# Substitutions in a minibinder against an NADPH-dependent FMN reductase-like domain-containing protein from Bacillota

Target sequence: MKVVIVWSSPNENGLTASAKESFLSGLKKAGTEYEEVHLNKFKTEHCLACGNGWGTCRSEGRCIIKDDFESIYRKLMEADGIVFISAVYWHDVTEHMKAFIDRLRRCETGHNGFLAQKRCILIACAGGTGLGAIECLYNMEEALKHMGMRAYDRIPVIRYNRDYMLPALEQAGEVYVERLKDGFDMRY

Starting binder: ISEEELERHLEEFYKASREFYKLNERIENGEKLSPEQIRKMRELRRDITRKKRVITRIIREIKKEERQ

Folding the sequences together gives this model.
Amino acid sequence: MKVVIVWSSPNENGLTASAKESFLSGLKKAGTEYEEVHLNKFKTEHCLACGNGWGTCRSEGRCIIKDDFESIYRKLMEADGIVFISAVYWHDVTEHMKAFIDRLRRCETGHNGFLAQKRCILIACAGGTGLGAIECLYNMEEALKHMGMRAYDRIPVIRYNRDYMLPALEQAGEVYVERLKDGFDMRY
Amino acid sequence: ISEEELERHLEEFYKASREFYKLNERIENGEKLSPEQIRKMRELRRDITRKKRVITRIIREIKKEERQ
């Protein structure tokens, strides 16, 4: 059992980093393997819209850009669960998260891409009033649906709810591992 | 287990996935596929699932060797 946390914020000690640590603490208590990817520390260029807007990403599942994207993608292929944590920038994810998700989506062809049916957790962190956190989570989830990924939860963390949301994220980490082990299926 | 072996398995996986995706696009565009084409899609889906398990295993083995 392995969980990969992909998180993005320019601040290593801000609210997003605190949310990541709280969720990790839950994974540690559950005794599962984990790996974190702080996207801001990697080279993941923006999509070049190759050819007619698609290139080898569609035909071969491989982006032509030789940077850190491929190594991160292999970590996601290996993972039993994936957690996406982004700081909120203007009602959306960070630039780094957006560039990563754009290239990831292009490599994931329909619902039979490699990441299809993987269960994820979505976390958005807003430092101020919390405005835009829900929209950020919505946009993340819509993008992941196009890759056939499914979220167990979508969790807003804001400056004014952190005192109870950070402890809740620890419990969410524990419950997430239990659900992955049980093969929990969120059927409607 | 080597990077060359992983790349070969990834190529086989992406070829099967691309074939399935082409058929799925035709359905999404409103086309009715024949029973034989539907059976082909089911076979491709099973093959893709098997290939994903093999690739995941290979990635994990490569990482184990790199940790030393």
């Amino acid at each position: 059992m392995k969980v990969v946390i992909v998180w993005s914020s320019p601040n290593e000690n801000g609210l997003t980093a605190s949310a990541k640590e709280s969720f990790l603490s839950g994974l540690k208590k559950a005794g599962t393997e984990y790996e974190e990817v702080h996207l801001n520390k990697f080279k993941t260029e923006h999509c070049l819209a190759c050819g007619n807007g698609w290139g080898t990403c569609r035909s071969e599942g491989r982006c032509i850009i030789k940077d850190d994207f491929e190594s991160i993608y292999r970590k996601l292929m290996e993972a039993d669960g994936i957690v996406f944590i982004s700081a909120v920038y203007w009602h959306d994810v960070t630039e780094h998260m957006k560039a990563f998700i754009d290239r990831l989506r292009r490599c994931e062809t329909g619902h039979n891409g490699f990441l299809a049916q993987k269960r994820c957790i979505l976390i958005a962190c807003a430092g101020g009033t919390g405005l835009g956190a829900i929209e950020c989570l919505y946009n993340m989830e819509e993008a992941l649906k196009h890759m056939g990924m499914r979220a167990y939860d979508r969790i807003p963390v804001i400056r004014y709810n952190r005192d109870y949301m950070l402890p809740a994220l620890e419990q969410a980490g524990e419950v997430y591992v239990e659900r992955l082990k049980d093969g929990f299926d969120m059927r409607y | 287990i080597s990077e060359e072996e992983l790349e070969r398995h990834l190529e086989e996986f992406y070829k099967a996935s691309r074939e399935f995706y082409k058929l799925n696009e035709r359905i999404e565009n409103g086309e009715k596929l024949s029973p034989e084409q539907i059976r082909k899609m089911r076979e491709l889906r099973r093959d893709i699932t098997r290939k994903k398990r093999v690739i995941t295993r290979i990635i994990r083995e490569i990482k184990k060797e790199e940790r030393q």

No binder here was made or tested; all structures and binding effects are predictions.

## Step 1: phenylalanine 13 to tryptophan, lysine 52 to glutamate, isoleucine 55 to tyrosine

Binder Phe13 (first helix), Lys52 and Ile55 (second helix) packed against target Phe114, and Lys52 hydrogen-bonded to the surrounding loop's backbone. The variant showed greatly reduced predicted binding. It had no reliable pose. Larger rings may have crowded the loop, and glutamate cannot donate lysine's hydrogen bonds.

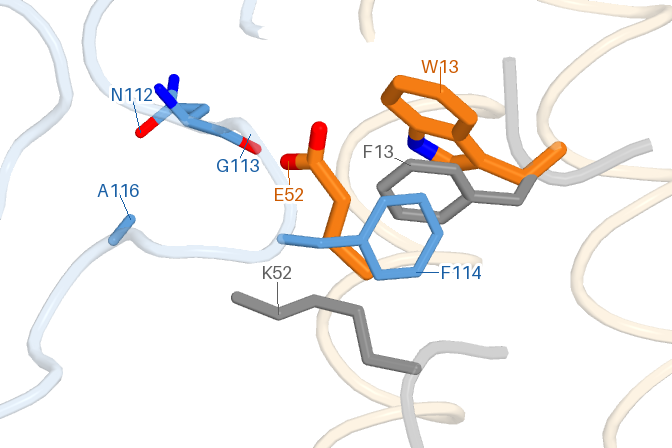
Phenylalanine 13 to tryptophan and lysine 52 to glutamate near target Gly113 and Phe114, with old side chains gray, new ones orange and target residues blue. Here and below, any dashes link polar atoms that lie close in one sampled model; only those that persist from model to model count as bonds in the text.

## Step 2: glutamate 7 to valine, arginine 60 to methionine

Binder Glu7 formed salt bridges with target Arg62 and Arg74, while binder Arg60 engaged target Glu78 and Asp80. Against the running best, predicted binding was judged far worse. The placement became uncertain, plausibly because neutral side chains could not keep those salt bridges.

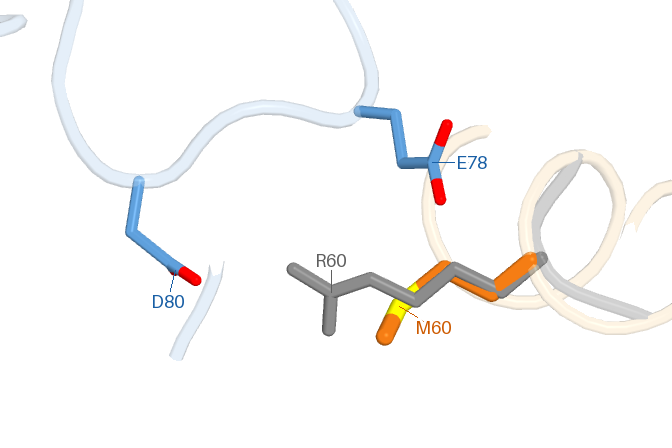
Arginine 60 to methionine, overlaid on the earlier pose, near target Glu78 and Asp80.

## Step 3: glutamate 3 to asparagine, isoleucine 48 to lysine

Binder Glu3 paired with target Arg74, and binder Ile48 lay against target Asn112. Modelled binding after these substitutions was worse than that of the running best. No dependable pose emerged. Losing either the charge pair or the nonpolar contact could have been responsible.

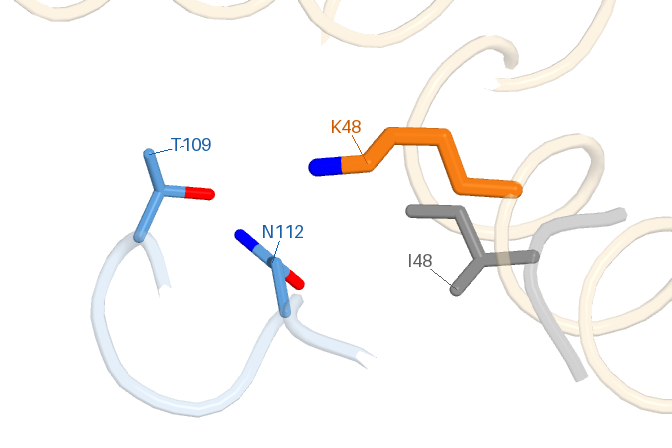
Isoleucine 48 to lysine near target Thr109 and Asn112.

## Step 4: leucine 10 to glutamine, serine 17 to proline, isoleucine 48 to alanine

Binder Leu10 and Ile48 touched target Met77 and Asn112, respectively; binder Ser17 hydrogen-bonded to target Thr109 and the Asn112 backbone. The variant showed reduced predicted binding. Its position was unresolved. Proline may have distorted the first helix, while the other substitutions removed nonpolar surface.

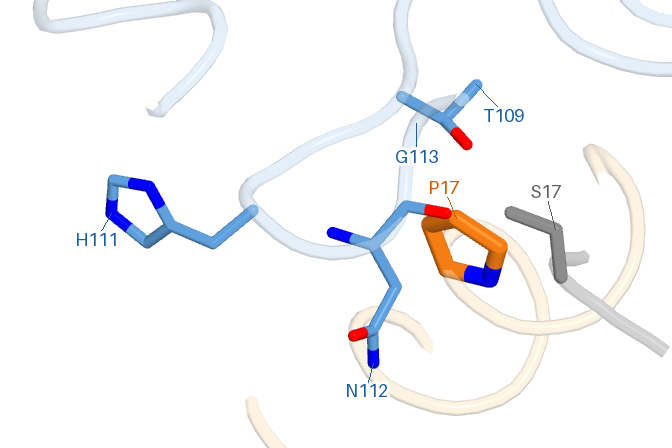
Serine 17 to proline, overlaid on the earlier pose, near target Thr109 and Asn112.

## Step 5: glutamate 3 to arginine, glutamate 25 to aspartate

These first-helix glutamates paired with target Arg74 and Arg58, respectively. Compared with the running best, computed binding was judged worse. The variant could not be placed confidently. Arginine may have repelled target Arg74, and the shorter aspartate may have missed its partner.

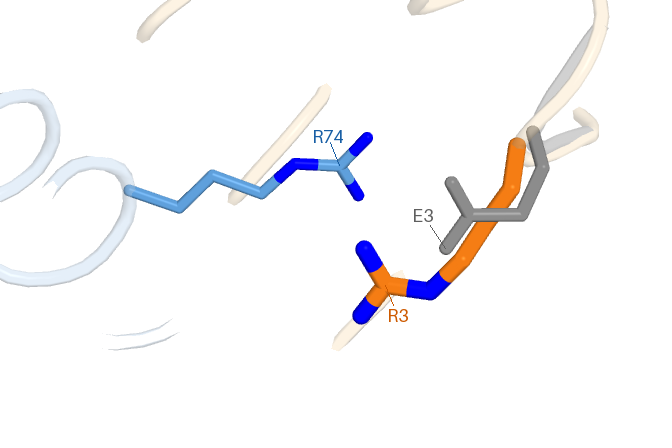
Glutamate 3 to arginine, overlaid on the earlier pose, near target Arg74.

## Step 6: glutamate 3 to alanine, leucine 10 to glutamate, isoleucine 48 to valine

The original residues contacted target Arg74, Met77 and Asn112, in that order. Predicted binding afterward fell far below that of the running best. No trustworthy pose was found. Charge against nonpolar target Met77 was a plausible cost, alongside the lost salt bridge.

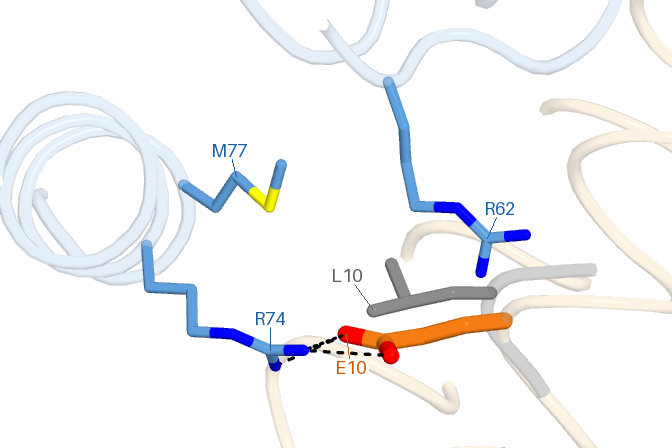
Leucine 10 to glutamate near target Arg62, Arg74 and Met77.

## Step 7: glutamate 3 to phenylalanine, arginine 45 to glutamine, isoleucine 48 to valine

Binder Glu3 and Ile48 met target Arg74 and Asn112, whereas binder Arg45 had no lasting partner. The variant showed weaker predicted binding. Its placement was unreliable. All four replacements of Glu3 had removed its negative charge, a possible shared cause, though none was tried alone.

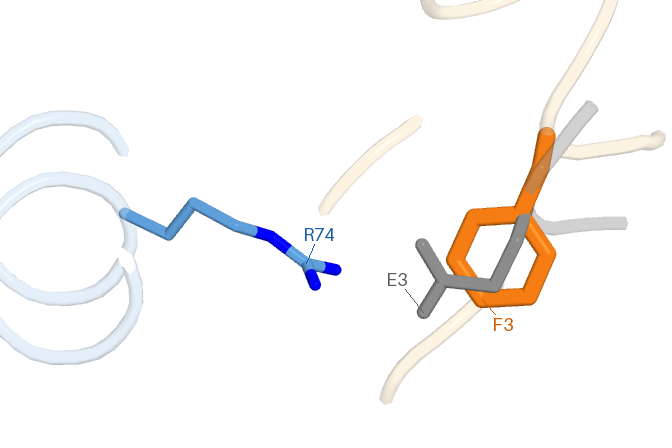
Glutamate 3 to phenylalanine near target Arg74.

## Step 8: leucine 10 to phenylalanine, serine 17 to asparagine, lysine 63 to arginine

Binder Leu10 touched target Met77, and binder Ser17 bonded to target Thr109 and Asn112. Binder Lys63 paired with target Glu35 and Glu78, close to the positive target Lys2 and Lys75. Against the running best, predicted binding was judged better, and all three substitutions were kept.

The pose shifted. Phe10 covered target Arg74, Met77 and Phe114; Asn17 touched target Gly110 and His111 and hydrogen-bonded to Asn112; Arg63 reached target Asp80 and the Glu78 backbone. Binder Glu11 took over target Arg62 from binder Glu7, and binder Glu3 lost its salt bridge. Broader aromatic packing may have helped, but no substitution could be credited individually.

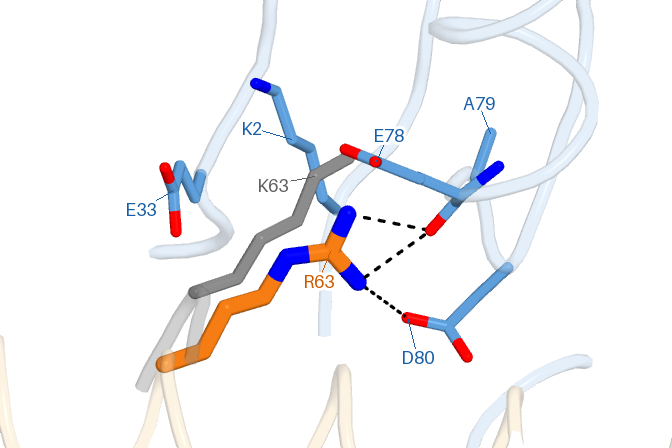
Lysine 63 to arginine near target Glu78 and Asp80, with the old binder overlaid on the new pose.

## Step 9: leucine 6 to histidine, glutamate 7 to arginine

Binder Leu6 grazed target Arg74 and Glu78, and binder Glu7 paired with that arginine. Modelled binding afterward was far worse than that of the running best. The pose was uncertain. As with valine in step 2, losing the acid at position 7 was a likely contributor.

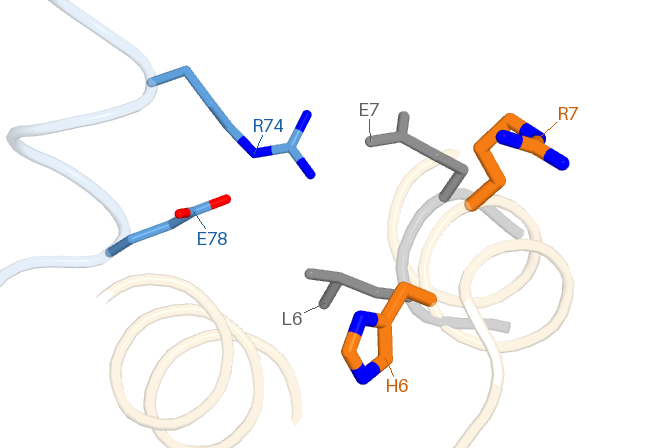
Leucine 6 to histidine and glutamate 7 to arginine, overlaid on the earlier pose, near target Arg74 and Glu78.

## Step 10: leucine 6 to isoleucine, phenylalanine 13 to tyrosine, isoleucine 55 to lysine

Binder Leu6 was peripheral, while binder Phe13 and Ile55 packed against target Phe114, with Phe13 also touching target His111. The variant showed sharply reduced predicted binding. It lacked a credible pose, perhaps because a hydroxyl and a charge suited this nonpolar patch poorly.

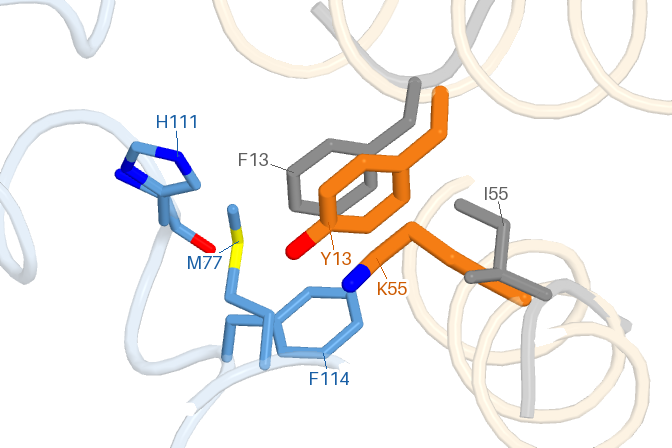
Phenylalanine 13 to tyrosine and isoleucine 55 to lysine, overlaid on the earlier pose, near target His111 and Phe114.

## Step 11: lysine 40 to arginine, isoleucine 59 to leucine

Binder Lys40 had no stable target contact, and binder Ile59, on the second helix, rested on target Glu78. Compared with the running best, predicted binding was judged better, so both substitutions were carried forward.

Arg40 also had no partner, while Leu59 packed against target Met77, arguably a better match for a nonpolar side chain. Elsewhere, binder Phe13 moved from target His111 to Asn112, and binder Tyr14 and Asn17 engaged target Glu60. Leucine's contribution was not isolated.

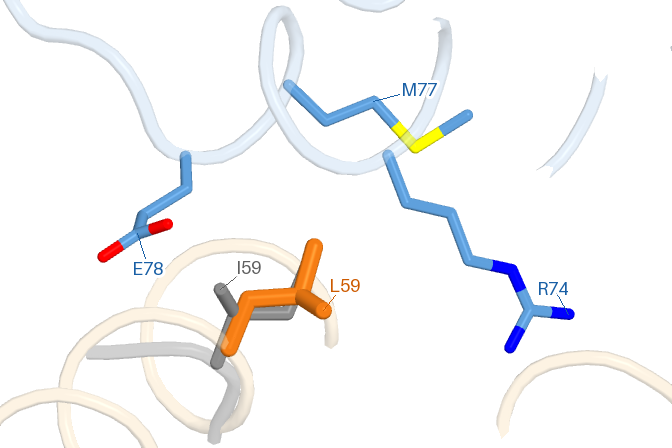
Isoleucine 59 to leucine near target Met77 and Glu78, with the old binder overlaid on the new pose.

## Step 12: phenylalanine 20 to asparagine, isoleucine 55 to tyrosine, arginine 63 to glutamate

Binder Phe20 and Ile55 packed against target His111 and Phe114, and binder Arg63 now paired with target Glu35 and Glu78. Computed binding afterward was far below that of the running best. No convincing pose remained. Repulsion between glutamates and disrupted loop packing were both plausible causes.

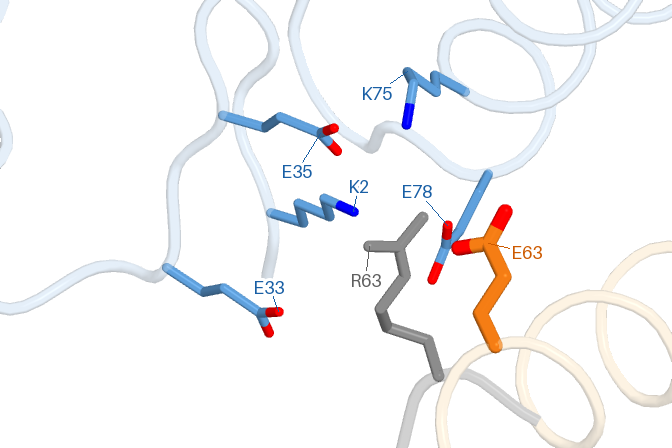
Arginine 63 to glutamate near target Lys2, Glu35 and Glu78.

## Step 13: lysine 15 to alanine, glutamine 37 to glutamate

Neither binder residue touched the target consistently. The variant showed much weaker predicted binding. The replacements made no steady contacts either, although binder Asn17 lost target Glu60 and binder Phe13 returned to target His111. The contacts did not explain so large a drop.

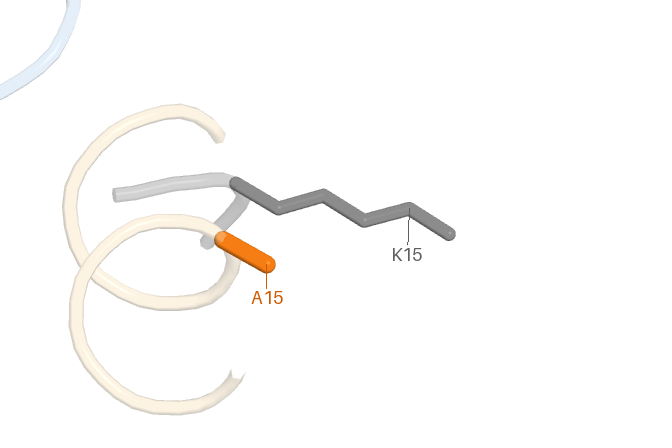
Lysine 15 to alanine, with no target residue close enough to draw.

## Step 14: arginine 63 to lysine, arginine 67 to glutamine

Near the binder's C-terminus, Arg63 paired with target Glu35 and Glu78, and Arg67 with target Glu33. Against the running best, predicted binding was judged worse. Lys63 kept only the salt bridge to target Glu35, and Gln67 made a hydrogen bond to target Glu33. Weaker charge pairing probably accounted for the decline.

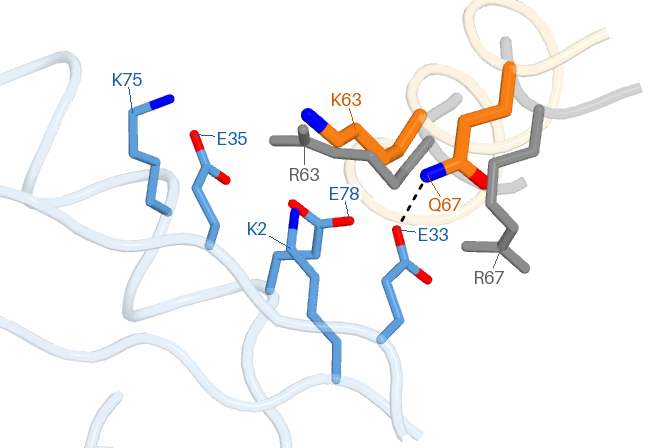
Arginine 63 to lysine and arginine 67 to glutamine near target Glu33, Glu35 and Glu78.

## Step 15: arginine 45 to threonine, arginine 63 to tyrosine

Binder Arg45 now lay against target His111, while binder Arg63 bridged target Glu35 and Glu78. Modelled binding afterward was worse than that of the running best. Thr45 lost contact, and Tyr63 packed against target Lys75 and Glu78, which apparently did not compensate for the missing salt bridges.

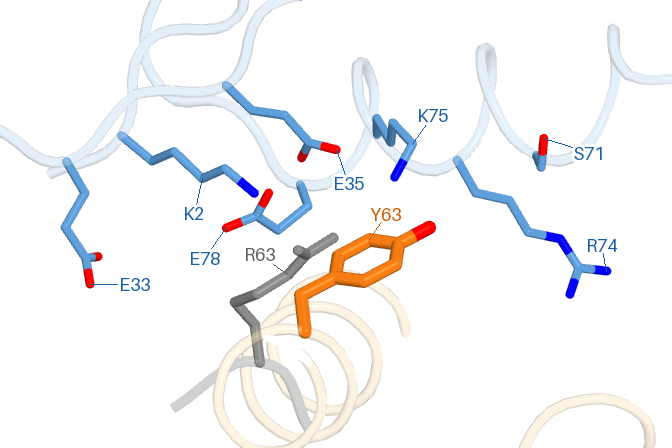
Arginine 63 to tyrosine near target Glu35, Lys75 and Glu78.

## Step 16: phenylalanine 10 to glutamine, asparagine 17 to serine

Binder Phe10 covered target Arg74 and Met77, and binder Asn17 hydrogen-bonded to the target Glu60 backbone. The variant showed greatly reduced predicted binding. The pose shifted: Gln10 only brushed the target, Ser17 regained its original hydrogen bonds, and binder Glu7 lost target Arg74. Together with steps 4 and 6, this suggested that position 10 needed nonpolar bulk.

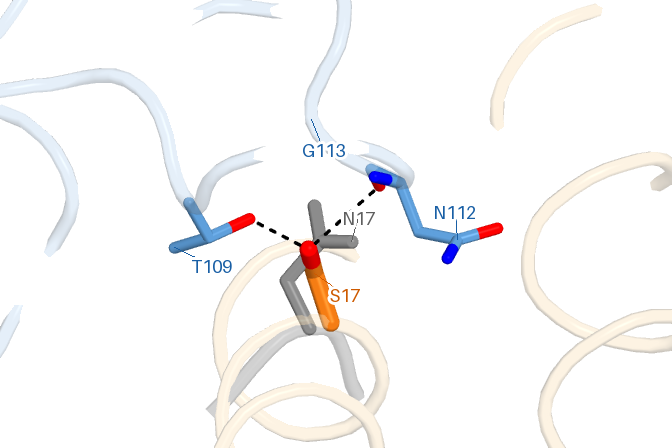
Asparagine 17 to serine near target Thr109 and Asn112, with the old binder overlaid on the new pose.

## Step 17: threonine 56 to valine, lysine 64 to arginine

On the binder's second helix, Thr56 grazed target Met77 and Phe114, and Lys64 had no steady partner. Compared with the running best, predicted binding was judged better, and both substitutions were kept. Val56 packed against target Phe114, while Arg64 remained unengaged. Exchanging a hydroxyl for a methyl probably suited the aromatic neighbor, although valine was not tried alone.

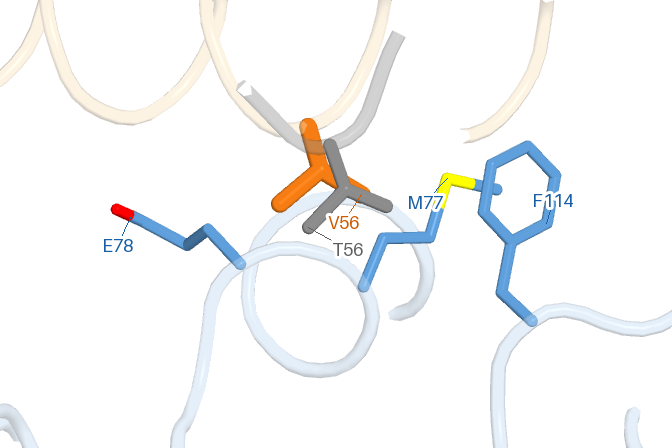
Threonine 56 to valine near target Met77 and Phe114.

## Step 18: glutamate 11 to valine, phenylalanine 13 to methionine, phenylalanine 20 to histidine

Binder Glu11 paired with target Arg62, while binder Phe13 packed against target Asn112 and Phe114, and binder Phe20 against target His111. Predicted binding afterward was far worse than that of the running best. Val11 lost contact, Met13 touched target His111 and Phe114, and His20 only skimmed target Asn112. Binder Asn17 also lost its hydrogen bonds. New salt bridges from binder Glu3 and Glu7 apparently could not offset these losses.

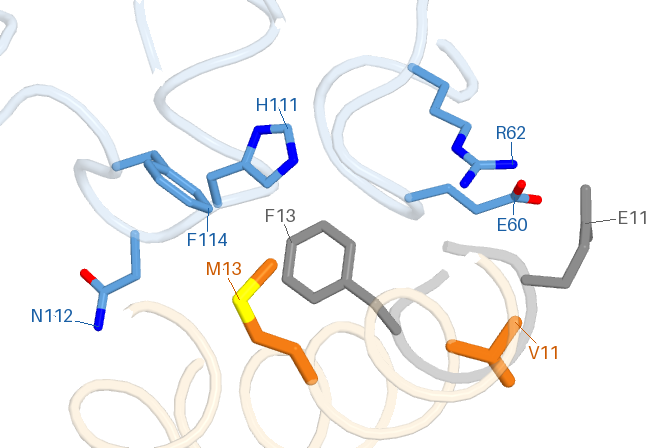
Phenylalanine 13 to methionine and glutamate 11 to valine near target Arg62, His111 and Phe114.

## The final design and what the target wants

The best design combined the substitutions from steps 8, 11 and 17. It had a confidently modelled interface and far better predicted binding than the start.

Final binder: ISEEELERHFEEFYKANREFYKLNERIENGEKLSPEQIRRMRELRRDITRKKRVIVRILREIRREERQ

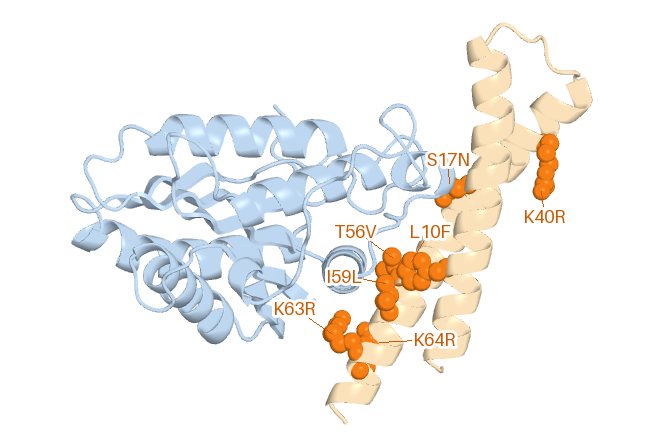
The final complex, with the target pale blue, the binder pale orange and side chains differing from the start as orange spheres.

The predictions favored a nonpolar center: binder Phe10 and Leu59 on target Met77, binder Phe13, Ile55 and Val56 on target Phe114, and binder Phe20 and Ile48 on target His111. Binder Asn17 and Lys52 supplied hydrogen bonds to the target's loops.

Around that center, they favored complementary charges: binder Glu7 and Glu11 facing target Arg74 and Arg62, and binder Arg60, Arg63 and Arg67 facing target Asp80, Glu78 and Glu33.

They disfavored removing or reversing those charges, putting polar residues at binder positions 10, 20 or 55, replacing binder Phe13, and introducing proline into the first helix. Because every step combined substitutions, these preferences remain inferences about individual positions.